# Editing an antibody Fv against a DUF3343 protein

The starting design is an antibody Fv that sits across a helix, a loop and a strand of its target, a DUF3343 domain-containing protein from an unclassified Bacillota bacterium. Every structure and binding effect described here is computed, and none is measured.

Target sequence: MERYLLVARSITHAQQMMKVLDRAGIRTRVLRASAELTGRGCGYTLEVAERNYAAAIRRLQDAQVEPVKIVRR

Starting design: VH: EVQLVESGGGLVQPGGSLRLSCATSGFNFDNFPMSWVRQPPGKALEWLGFIEDEDGGDTTEYSASVKGRFSISRDNSQSILYLQMNTLRAEDSATYYCARGFNSPGGLLYWGQGTSVTVSS VL: DIVMTQSPSSLAVSAGEKVTMSCKSSQSLLDSEIEINLLAWYQQKPGQSPKLLIYWASIRDSGVPDRFTGSGSGTDFTLTINGVQAEDLAVYYCKQDLDPYTFGGGTKLELK

Backbone model:
């Protein structure tokens, strides 16, 4: 039950990633993230399941809407 | 393209039962919670309940108006959502929609065309 | 359970006018963990299924025209149509997504 957190630079960036992943049939969950997790101010992340991670990253790369940081948990 | 198609509506007597189906395509059905929403003729939309995705254990939630009488299930192998309606009453007459959200939390992004249910003697 | 109240129940305006409609909830829709107002707006044209317009109180869904603006927070929310067009003839519903889900009673928009 491993998850990846796709860190966004802003809520707008999170929304862009959500749209890309929805079109790809990949569910995300929005989470608030601490400054320690992001390495910057408090922000937002999208949680994706491990089974979807490779596809999610490929789709975000193709759409040029990549996360600023990726955290496994 | 995402498609949702409801079926199974019709005329049923009070106290009867009916099962509605929502056939889905164009997305990974297993990954998304699904909702049922109804609309009586000329009246407002009413959310009835949802079923979680596979990661959420297919758990269900219902509005107070239908809890105990209606049940939601899903067949992930066939990508079909179901609504079992028991002990039907005249006030259950409505168009029934299935709908899919796009994120958790988020709005209901995709809707079917609806199927009509009429409960009358 | 969260009660959603929309006003007015209907209104009629001329094309090109600015329209506002209200949606009020019986308790705050701000999710304390993610700090997002969980309020959506839907448009239902005659004979059609509902269509999502706005989510998270103010974010337009893809393809929704700029004339639609959602605003508000907490318990008070507004949908604004700046320059109503003929194709905007519809009933507009708000829906809370906090616990579990509840629609408002709708606002019917009519064009003169």
């Amino acid at each position: 039950m491993e998850r990846y957190l796709l860190v966004a630079r802003s809520i707008t960036h999170a929304q862009q990633m959500m749209k890309v992943l929805d079109r790809a049939g990949i569910r995300t969950r929005v989470l608030r993230a601490s400054a320690e997790l992001t390495g910057r101010g408090c922000g937002y992340t999208l949680e994706v399941a491990e089974r979807n991670y490779a596809a999610a990253i490929r789709r975000l790369q193709d759409a040029q809407v990549e996360p600023v940081k990726i955290v496994r948990r | 393209e995402v498609q949702l198609v409801e079926s199974g509506g019709g005329l049923v007597q009070p106290g009867g039962s009916l099962r509605l189906s929502c056939a889905t395509s164009g997305f990974n059905f297993d990954n998304f919670p699904m909702s049922w929403v109804r609309q009586p003729p000329g009246k407002a939309l009413e959310w009835l309940g949802f079923i979680e995705d596979e990661d959420g254990g297919d758990t269900t939630e219902y509005s107070a108006s239908v809890k105990g009488r209606f049940s939601i299930s899903r067949d992930n192998s066939q990508s079909i959502l179901y609504l079992q309606m028991n002990t039907l009453r005249a006030e259950d007459s409505a168009t029934y929609y299935c709908a899919r959200g796009f994120n958790s939390p988020g709005g209901l992004l995709y809707w079917g065309q609806g199927t009509s249910v009429t409960v009358s003697s | 359970d969260i009660v959603m109240t929309q006003s007015p129940s209907s209104l009629a305006v001329s094309a090109g006018e600015k329209v506002t409609m209200s949606c009020k909830s019986s308790q705050s829709l701000l999710d304390s963990e993610i700090e997002i107002n969980l309020l959506a707006w839907y448009q239902q044209k005659p004979g059609q299924s509902p269509k999502l317009l706005i989510y998270w109180a103010s974010i337009r869904d893809s393809g929704v025209p700029d004339r639609f603006t959602g605003s508000g927070s907490g318990t008070d929310f507004t949908l604004t149509i700046n320059g109503v067009q003929a194709e905007d003839l519809a009933v507009y519903y708000c829906k809370q997504d906090l616990d579990p889900y509840t629609f408002g009673g709708g606002t019917k928009l009519e064009l003169k």

Numbering is sequential along each chain. Antibody residues are marked heavy or light, and all others belong to the target.

Heavy CDR-H1 and CDR-H2 gather around Arg27 in the target's loop and reach Arg3 and Arg51. CDR-H3 lies between the helix, at Met18 and Asp22, and the backbone of Thr28 and Val30. The light chain covers Ile11 and Gln15 on the helix, along with strand residues Val30, Leu31, Arg32 and Tyr44.

## The light-chain patch and the helix

Trial 1. Light Ile36, in CDR-L1, rests against Ile11, Val30 and Tyr44. What does light I36L do by moving the side chain's branch outward?

Result: Predicted binding is stronger, and the edit is carried forward. Light Leu36 keeps only the Tyr44 contact, while CDR-H3 loses hydrogen bonds to Thr28 and Val30. The contacts do not explain the gain.

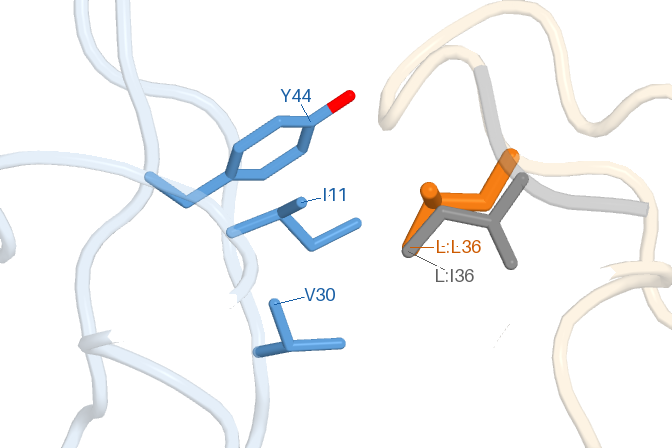
Light I36L beside Ile11, Val30 and Tyr44, with the old side chain gray, the new one orange and target residues blue. Throughout, dashed lines are the polar contacts of just the one model drawn; the text goes by what most predictions agree on, which may be fewer bonds.

Trial 2. Heavy Phe32 lies against Gly25 and Arg27, and heavy Asp55 forms a salt bridge with Arg51. Light Tyr55, in the framework, hydrogen-bonds to Gln15 and covers Met18, while light Ser62 grazes the helix. How do heavy F32T and D55G fare with light Y55D and S62N?

Result: The variant is expected to be a weaker binder and is dropped. Heavy Thr32 and light Asp55 hardly reach the target, heavy Gly55 loses the salt bridge, and light Asn62 only brushes Lys19. Removing the aromatic rings may be costly, but no edit is isolated.

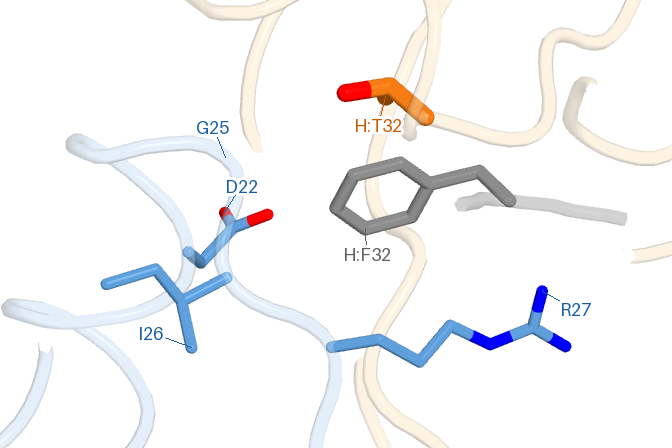
Heavy F32T near target Asp22, Gly25, Ile26 and Arg27.

Trial 3. Heavy Pro33 leans on Arg27, heavy Asp55 pairs with Arg51, heavy Leu109 skims Lys19 and Asp22, and light Ile59 meets Gln15. What follows from heavy P33R, D55N and L109D plus light I59L?

Result: Predicted binding is much weaker, and the edits are discarded. The complex cannot be modelled reliably, so the new contacts are unknown. Placing arginine near Arg27 and aspartate near Asp22 could cause repulsion, though that remains a guess.

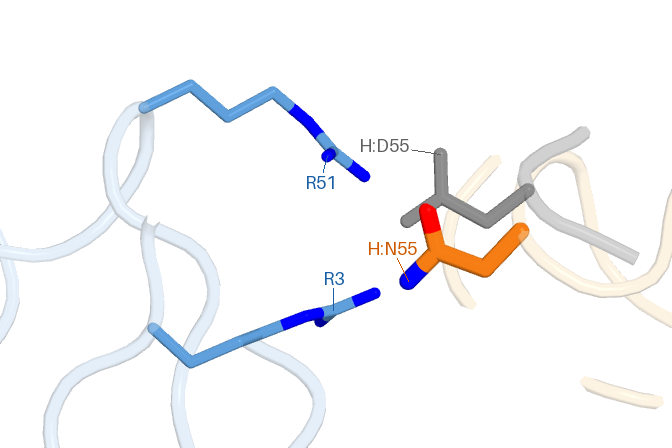
Heavy D55N near target Arg3 and Arg51, with the variant laid onto the earlier design's pose.

## The heavy loops around Arg27 and Asp22

Trial 4. Heavy Asp53, in CDR-H2, forms a salt bridge with Arg27. What happens when heavy D53E keeps the charge on a longer side chain?

Result: It ranks lower than the best design so far, so aspartate stays. The salt bridge survives and new hydrogen bonds appear elsewhere, but heavy Phe32 leaves Arg27 and heavy Tyr110 loses its bond to Asp22. The extra length may disturb the fit around the arginine.

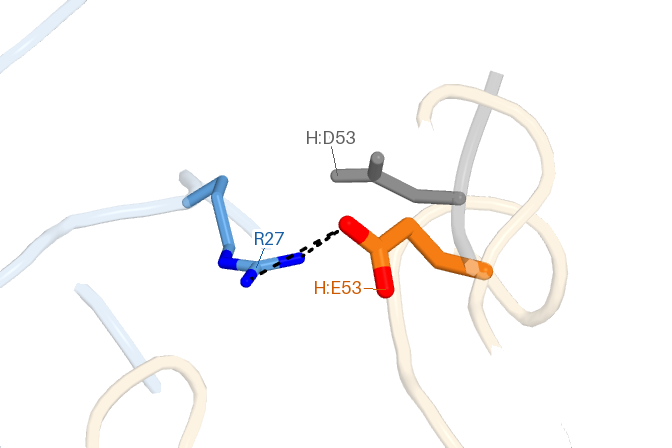
Heavy D53E beside target Arg27.

Trial 5. Heavy Phe102, in CDR-H3, sits against Met18. How does adding a hydroxyl through heavy F102Y affect the design?

Result: The edit is predicted to diminish binding and is not kept. The tyrosine touches Met18, Lys19 and Asp22 and hydrogen-bonds to Lys19. Meanwhile heavy Phe32 and Pro33 lose Arg27, and heavy Tyr110 loses its Asp22 bond. A local gain seems to come at the neighbors' expense.

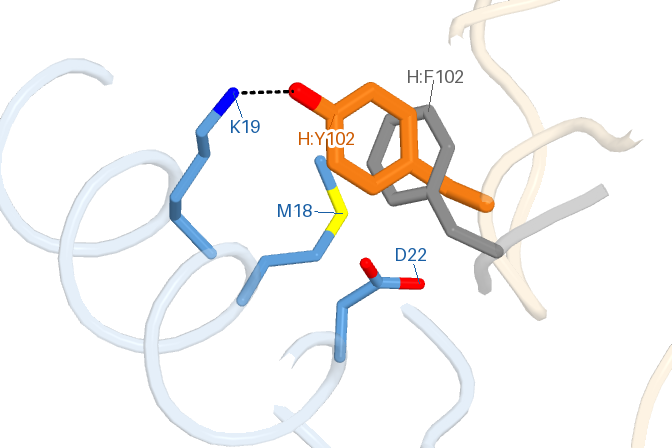
Heavy F102Y with target Met18, Lys19 and Asp22.

Trial 6. On the heavy chain, Phe32 meets Gly25 and Arg27, Arg100 pairs with Asp22, Asn103 touches Thr28, and Leu109 grazes Lys19 and Asp22. What comes of heavy F32D, R100S, N103D and L109Y?

Result: This variant ranks far lower and is set aside. No dependable binding arrangement emerges. Losing an aromatic contact and the partner for Asp22 together is a plausible cause, but the effects cannot be separated.

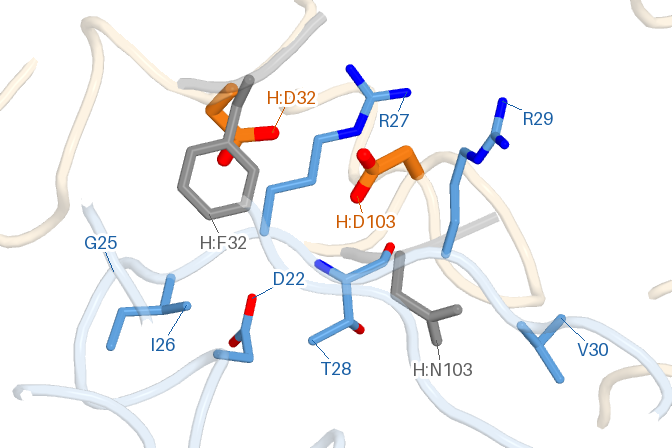
Heavy N103D and F32D, laid onto the earlier design's pose, near target Asp22 and Gly25 through Val30.

Trial 7. Heavy Asp55 still pairs with Arg51. What does heavy D55Y do by trading that charge for a ring?

Result: Predicted binding is essentially unchanged, and the best design so far stands. The tyrosine lies against Arg51, and CDR-H3 gains hydrogen bonds to Thr28, Arg29 and Val30. The salt bridge appears replaceable, perhaps because these contacts compensate.

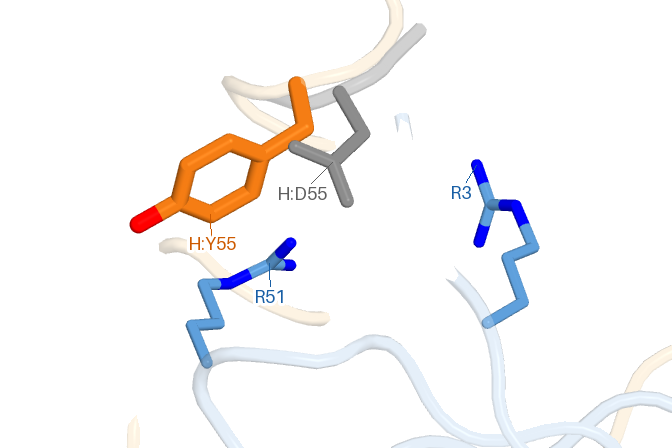
Heavy D55Y near target Arg3 and Arg51.

## The target's strand and its surroundings

Trial 8. Heavy Ser104, in CDR-H3, touches Val30. How does heavy S104D fare at this spot?

Result: The edit is predicted to boost binding and is adopted. Heavy Asp104 forms a salt bridge with Arg27, lies against Arg29, and makes backbone-to-backbone hydrogen bonds with Thr28 and Val30. A short acid probably suits these flanking arginines while holding the loop against the strand.

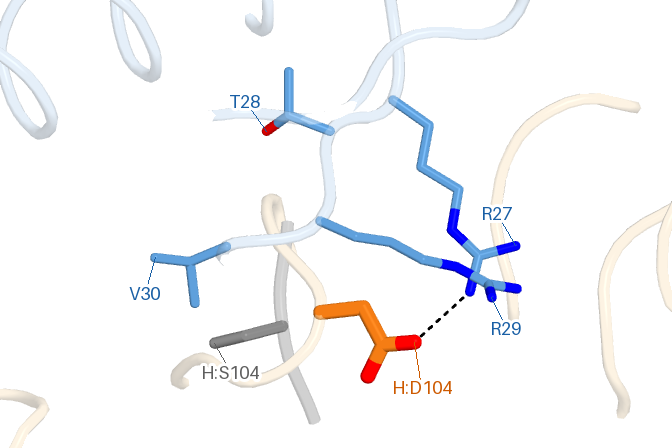
Heavy S104D alongside target Arg27, Thr28, Arg29 and Val30.

Trial 9. Light Leu36 now contacts Val30 and Tyr44. What is the effect of light L36R?

Result: The design is expected to be a much weaker binder, so leucine stays. The arginine hydrogen-bonds to Tyr44 but gives up the nonpolar contacts. Light Ile34 also loses Leu31, light Glu35 its backbone bond to Tyr44, and heavy Pro105 its contact with Val30. A long, charged side chain likely disrupts this hydrophobic patch.

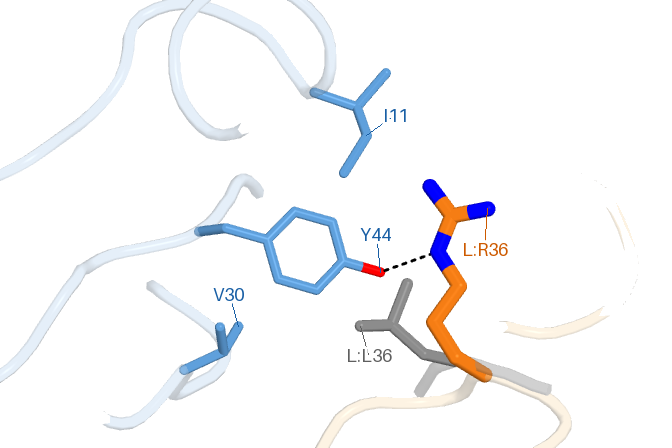
Light L36R with target Ile11, Val30 and Tyr44.

Trial 10. Heavy Leu108, in CDR-H3, has no lasting contact with the target. Does the larger ring of heavy L108F make a difference?

Result: It ranks about level and is not adopted. Heavy Phe102 picks up Lys19, but the new ring makes no consistent target contact, which probably explains the indifference.

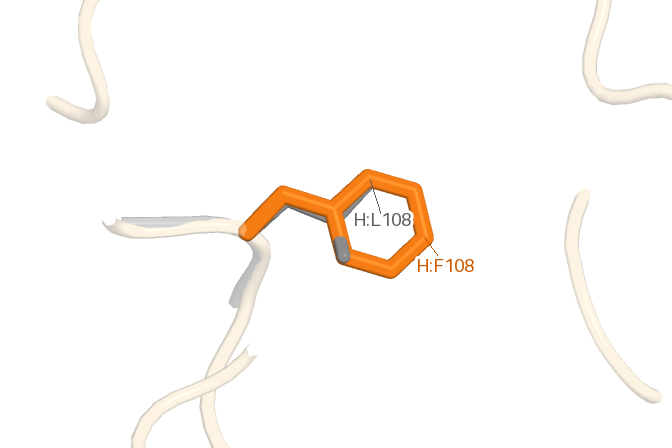
Heavy L108F, with no target residue close enough to be drawn.

Trial 11. Heavy Tyr110 rests against Asp22 and hydrogen-bonds to it. What does heavy Y110E change?

Result: Predicted binding holds about steady, and tyrosine is retained. The glutamate does not engage the target, and heavy Pro105 and light Ile34 lose Val30, while heavy Asn28 gains Gly25. The tyrosine's bond seems dispensable, possibly because heavy Arg100 also serves Asp22.

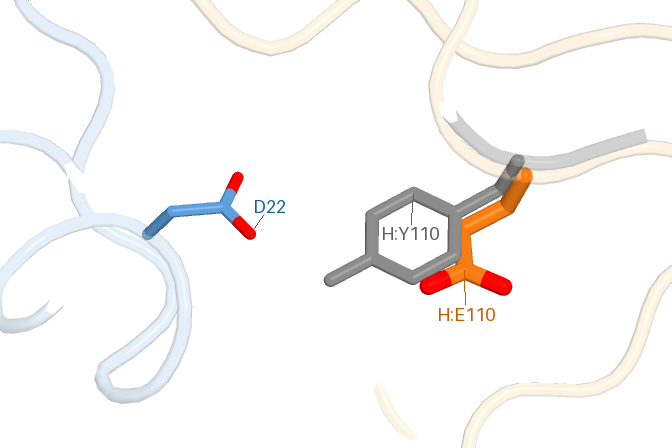
Heavy Y110E near target Asp22.

Trial 12. Heavy Asp104 holds Arg27 and the strand, and light Glu35 bonds to Arg32 and Tyr44. Light Leu36 touches Val30 and Tyr44, and light Ile59 touches Ile11 and Gln15. How does heavy D104Y fare with light E35V, L36I and I59V?

Result: The combination is predicted to diminish binding sharply and is dropped. Heavy Tyr104 and light Ile36 make only glancing contact, light Val35 touches Arg32 without a salt bridge, and light Val59 keeps just Gln15. The edits at heavy 104 and light 36 undo earlier gains, which probably contributes, and light Glu35's role cannot be separated out.

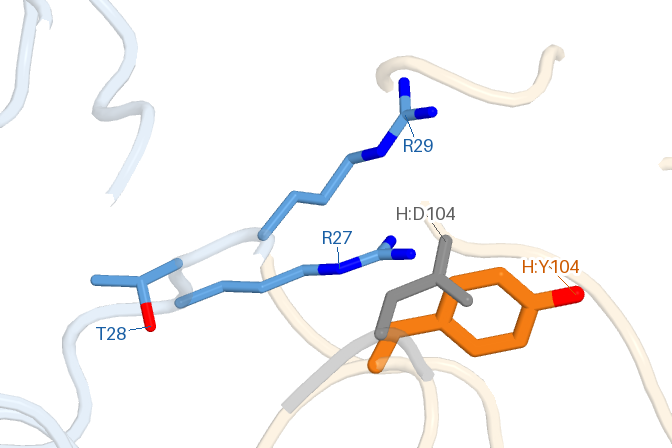
Heavy D104Y beside target Arg27, Thr28 and Arg29.

## The rim of the interface

Trial 13. Heavy Asn31 hydrogen-bonds to Arg51, light Leu29 makes no regular target contact, light Ile59 meets Ile11 and Gln15, and light Asp61 pairs with Lys19. What do heavy N31D and light L29V, I59F and D61E do together?

Result: The variant ranks higher, and all four edits are carried forward. Heavy Asp31 forms a salt bridge with Arg51, a hydrogen bond with Asn52 and a backbone hydrogen bond with Arg27. Light Phe59 keeps Ile11 and Gln15, light Val29 stays out of contact, and light Glu61 loses Lys19. The new charge pair is an appealing explanation, but it is not tested alone.

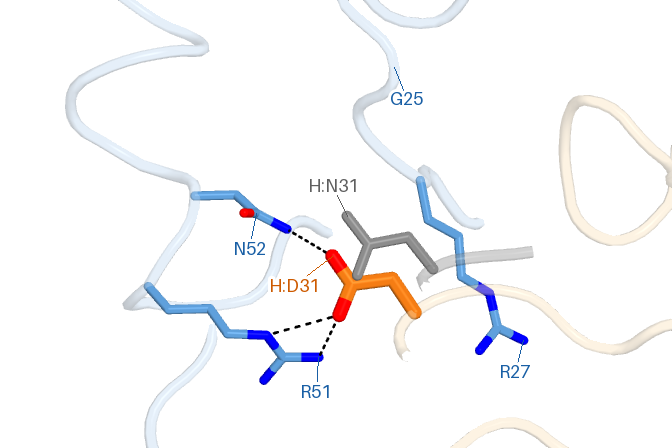
Heavy N31D among target Gly25, Arg27, Arg51 and Asn52.

Trial 14. Heavy Asp53 pairs with Arg27, while heavy Gly56 has no persistent target contact. Heavy Phe102 touches Met18 and Asp22, and heavy Asn103 touches Met18 and bonds to Thr28. What comes of heavy D53S, G56Y, F102L and N103G?

Result: This is expected to be a stronger binder, and it becomes the best design so far. Heavy Tyr56 lies against Arg3, Arg27 and Arg29 and hydrogen-bonds to Arg3, Arg29 and Glu47. Heavy Ser53 hydrogen-bonds to Arg27, heavy Leu102 keeps Met18 and Asp22, and heavy Gly103 makes little contact. Heavy Glu52 gains a salt bridge with Arg27, and heavy Asp104 with Arg29. Aromatic rings suit arginine's flat charged group, so the tyrosine may help, though the credit belongs to the set.

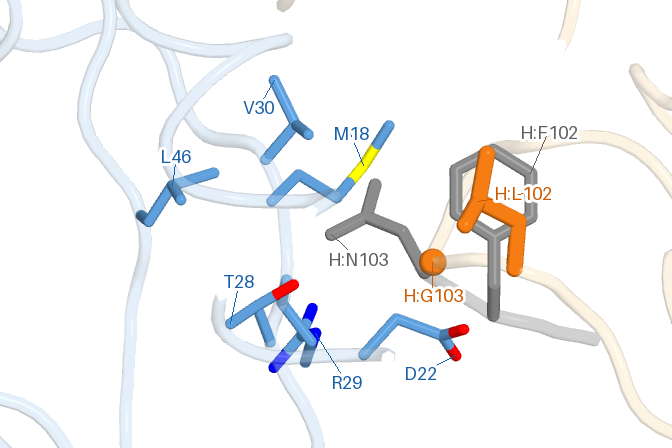
Heavy N103G and F102L near target Met18, Asp22, Thr28, Arg29, Val30 and Leu46.

Trial 15. Heavy Ser53 bonds to Arg27, heavy Tyr56 engages the arginine cluster and Glu47, heavy Leu102 meets Met18 and Asp22, and light Phe59 covers Ile11 and Gln15. How do heavy S53Y, Y56I and L102R fare with light F59Y?

Result: Predicted binding is far weaker, and none of the edits is kept. Heavy Ile56 falls out of contact, heavy Arg102 retains only Met18, and heavy Glu52 loses its salt bridge. Heavy Tyr53 still bonds to Arg27, and light Tyr59 keeps its partners. Losing the heavy Tyr56 network is a likely contributor, though unproven.

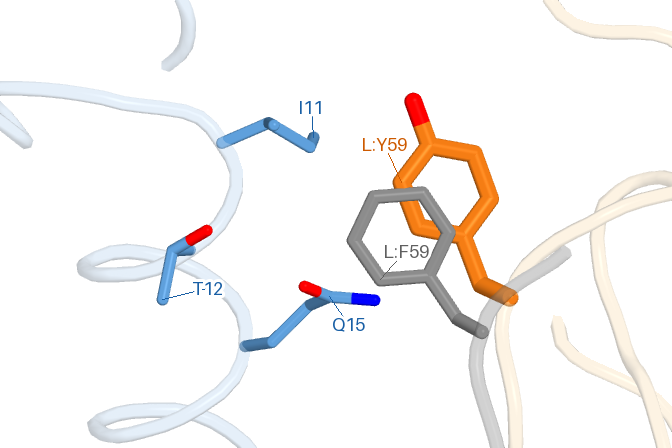
Light F59Y beside target Ile11, Thr12 and Gln15.

## The complete interface

The best design overall comes from trial 14. It ranks far higher than the start, and its interface is predicted with confidence. It carries heavy N31D, D53S, G56Y, F102L, N103G and S104D, with light L29V, I36L, I59F and D61E.

Final design: VH: EVQLVESGGGLVQPGGSLRLSCATSGFNFDDFPMSWVRQPPGKALEWLGFIESEDYGDTTEYSASVKGRFSISRDNSQSILYLQMNTLRAEDSATYYCARGLGDPGGLLYWGQGTSVTVSS VL: DIVMTQSPSSLAVSAGEKVTMSCKSSQSVLDSEIELNLLAWYQQKPGQSPKLLIYWASFRESGVPDRFTGSGSGTDFTLTINGVQAEDLAVYYCKQDLDPYTFGGGTKLELK

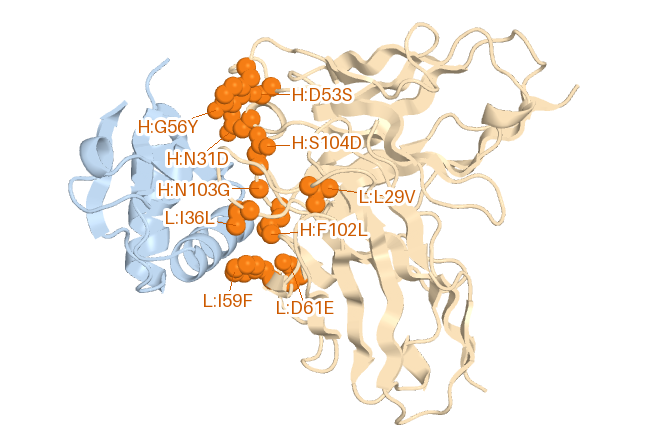
The whole final complex, with the target pale blue, the binder pale orange and side chains that differ from the start as orange spheres.

The predictions favor acidic and aromatic side chains facing the target's arginines. Heavy Asp104, pairing with Arg27 and Arg29 while its backbone bonds to Thr28 and Val30, has support from a single edit. Heavy Asp31 at Arg51 and heavy Tyr56 among Arg3, Arg27 and Arg29 are supported only within groups. Heavy Phe32, Pro33, Glu52 and Ser53 surround Arg27, light Glu35 pairs with Arg32, and heavy Arg100 meets Asp22.

The patch of Ile11, Met18, Val30 and Tyr44 is best served in these models by hydrophobic or aromatic residues: light Leu36, also supported by a single edit, along with light Tyr55, Trp56 and Phe59 and heavy Leu102. Heavy positions 55, 108 and 110 tolerate the single substitutions tried. The predictions argue against arginine at light 36, glutamate at heavy 53 and tyrosine at heavy 102 and, less directly, against stripping away the rings and charged partners that face the target.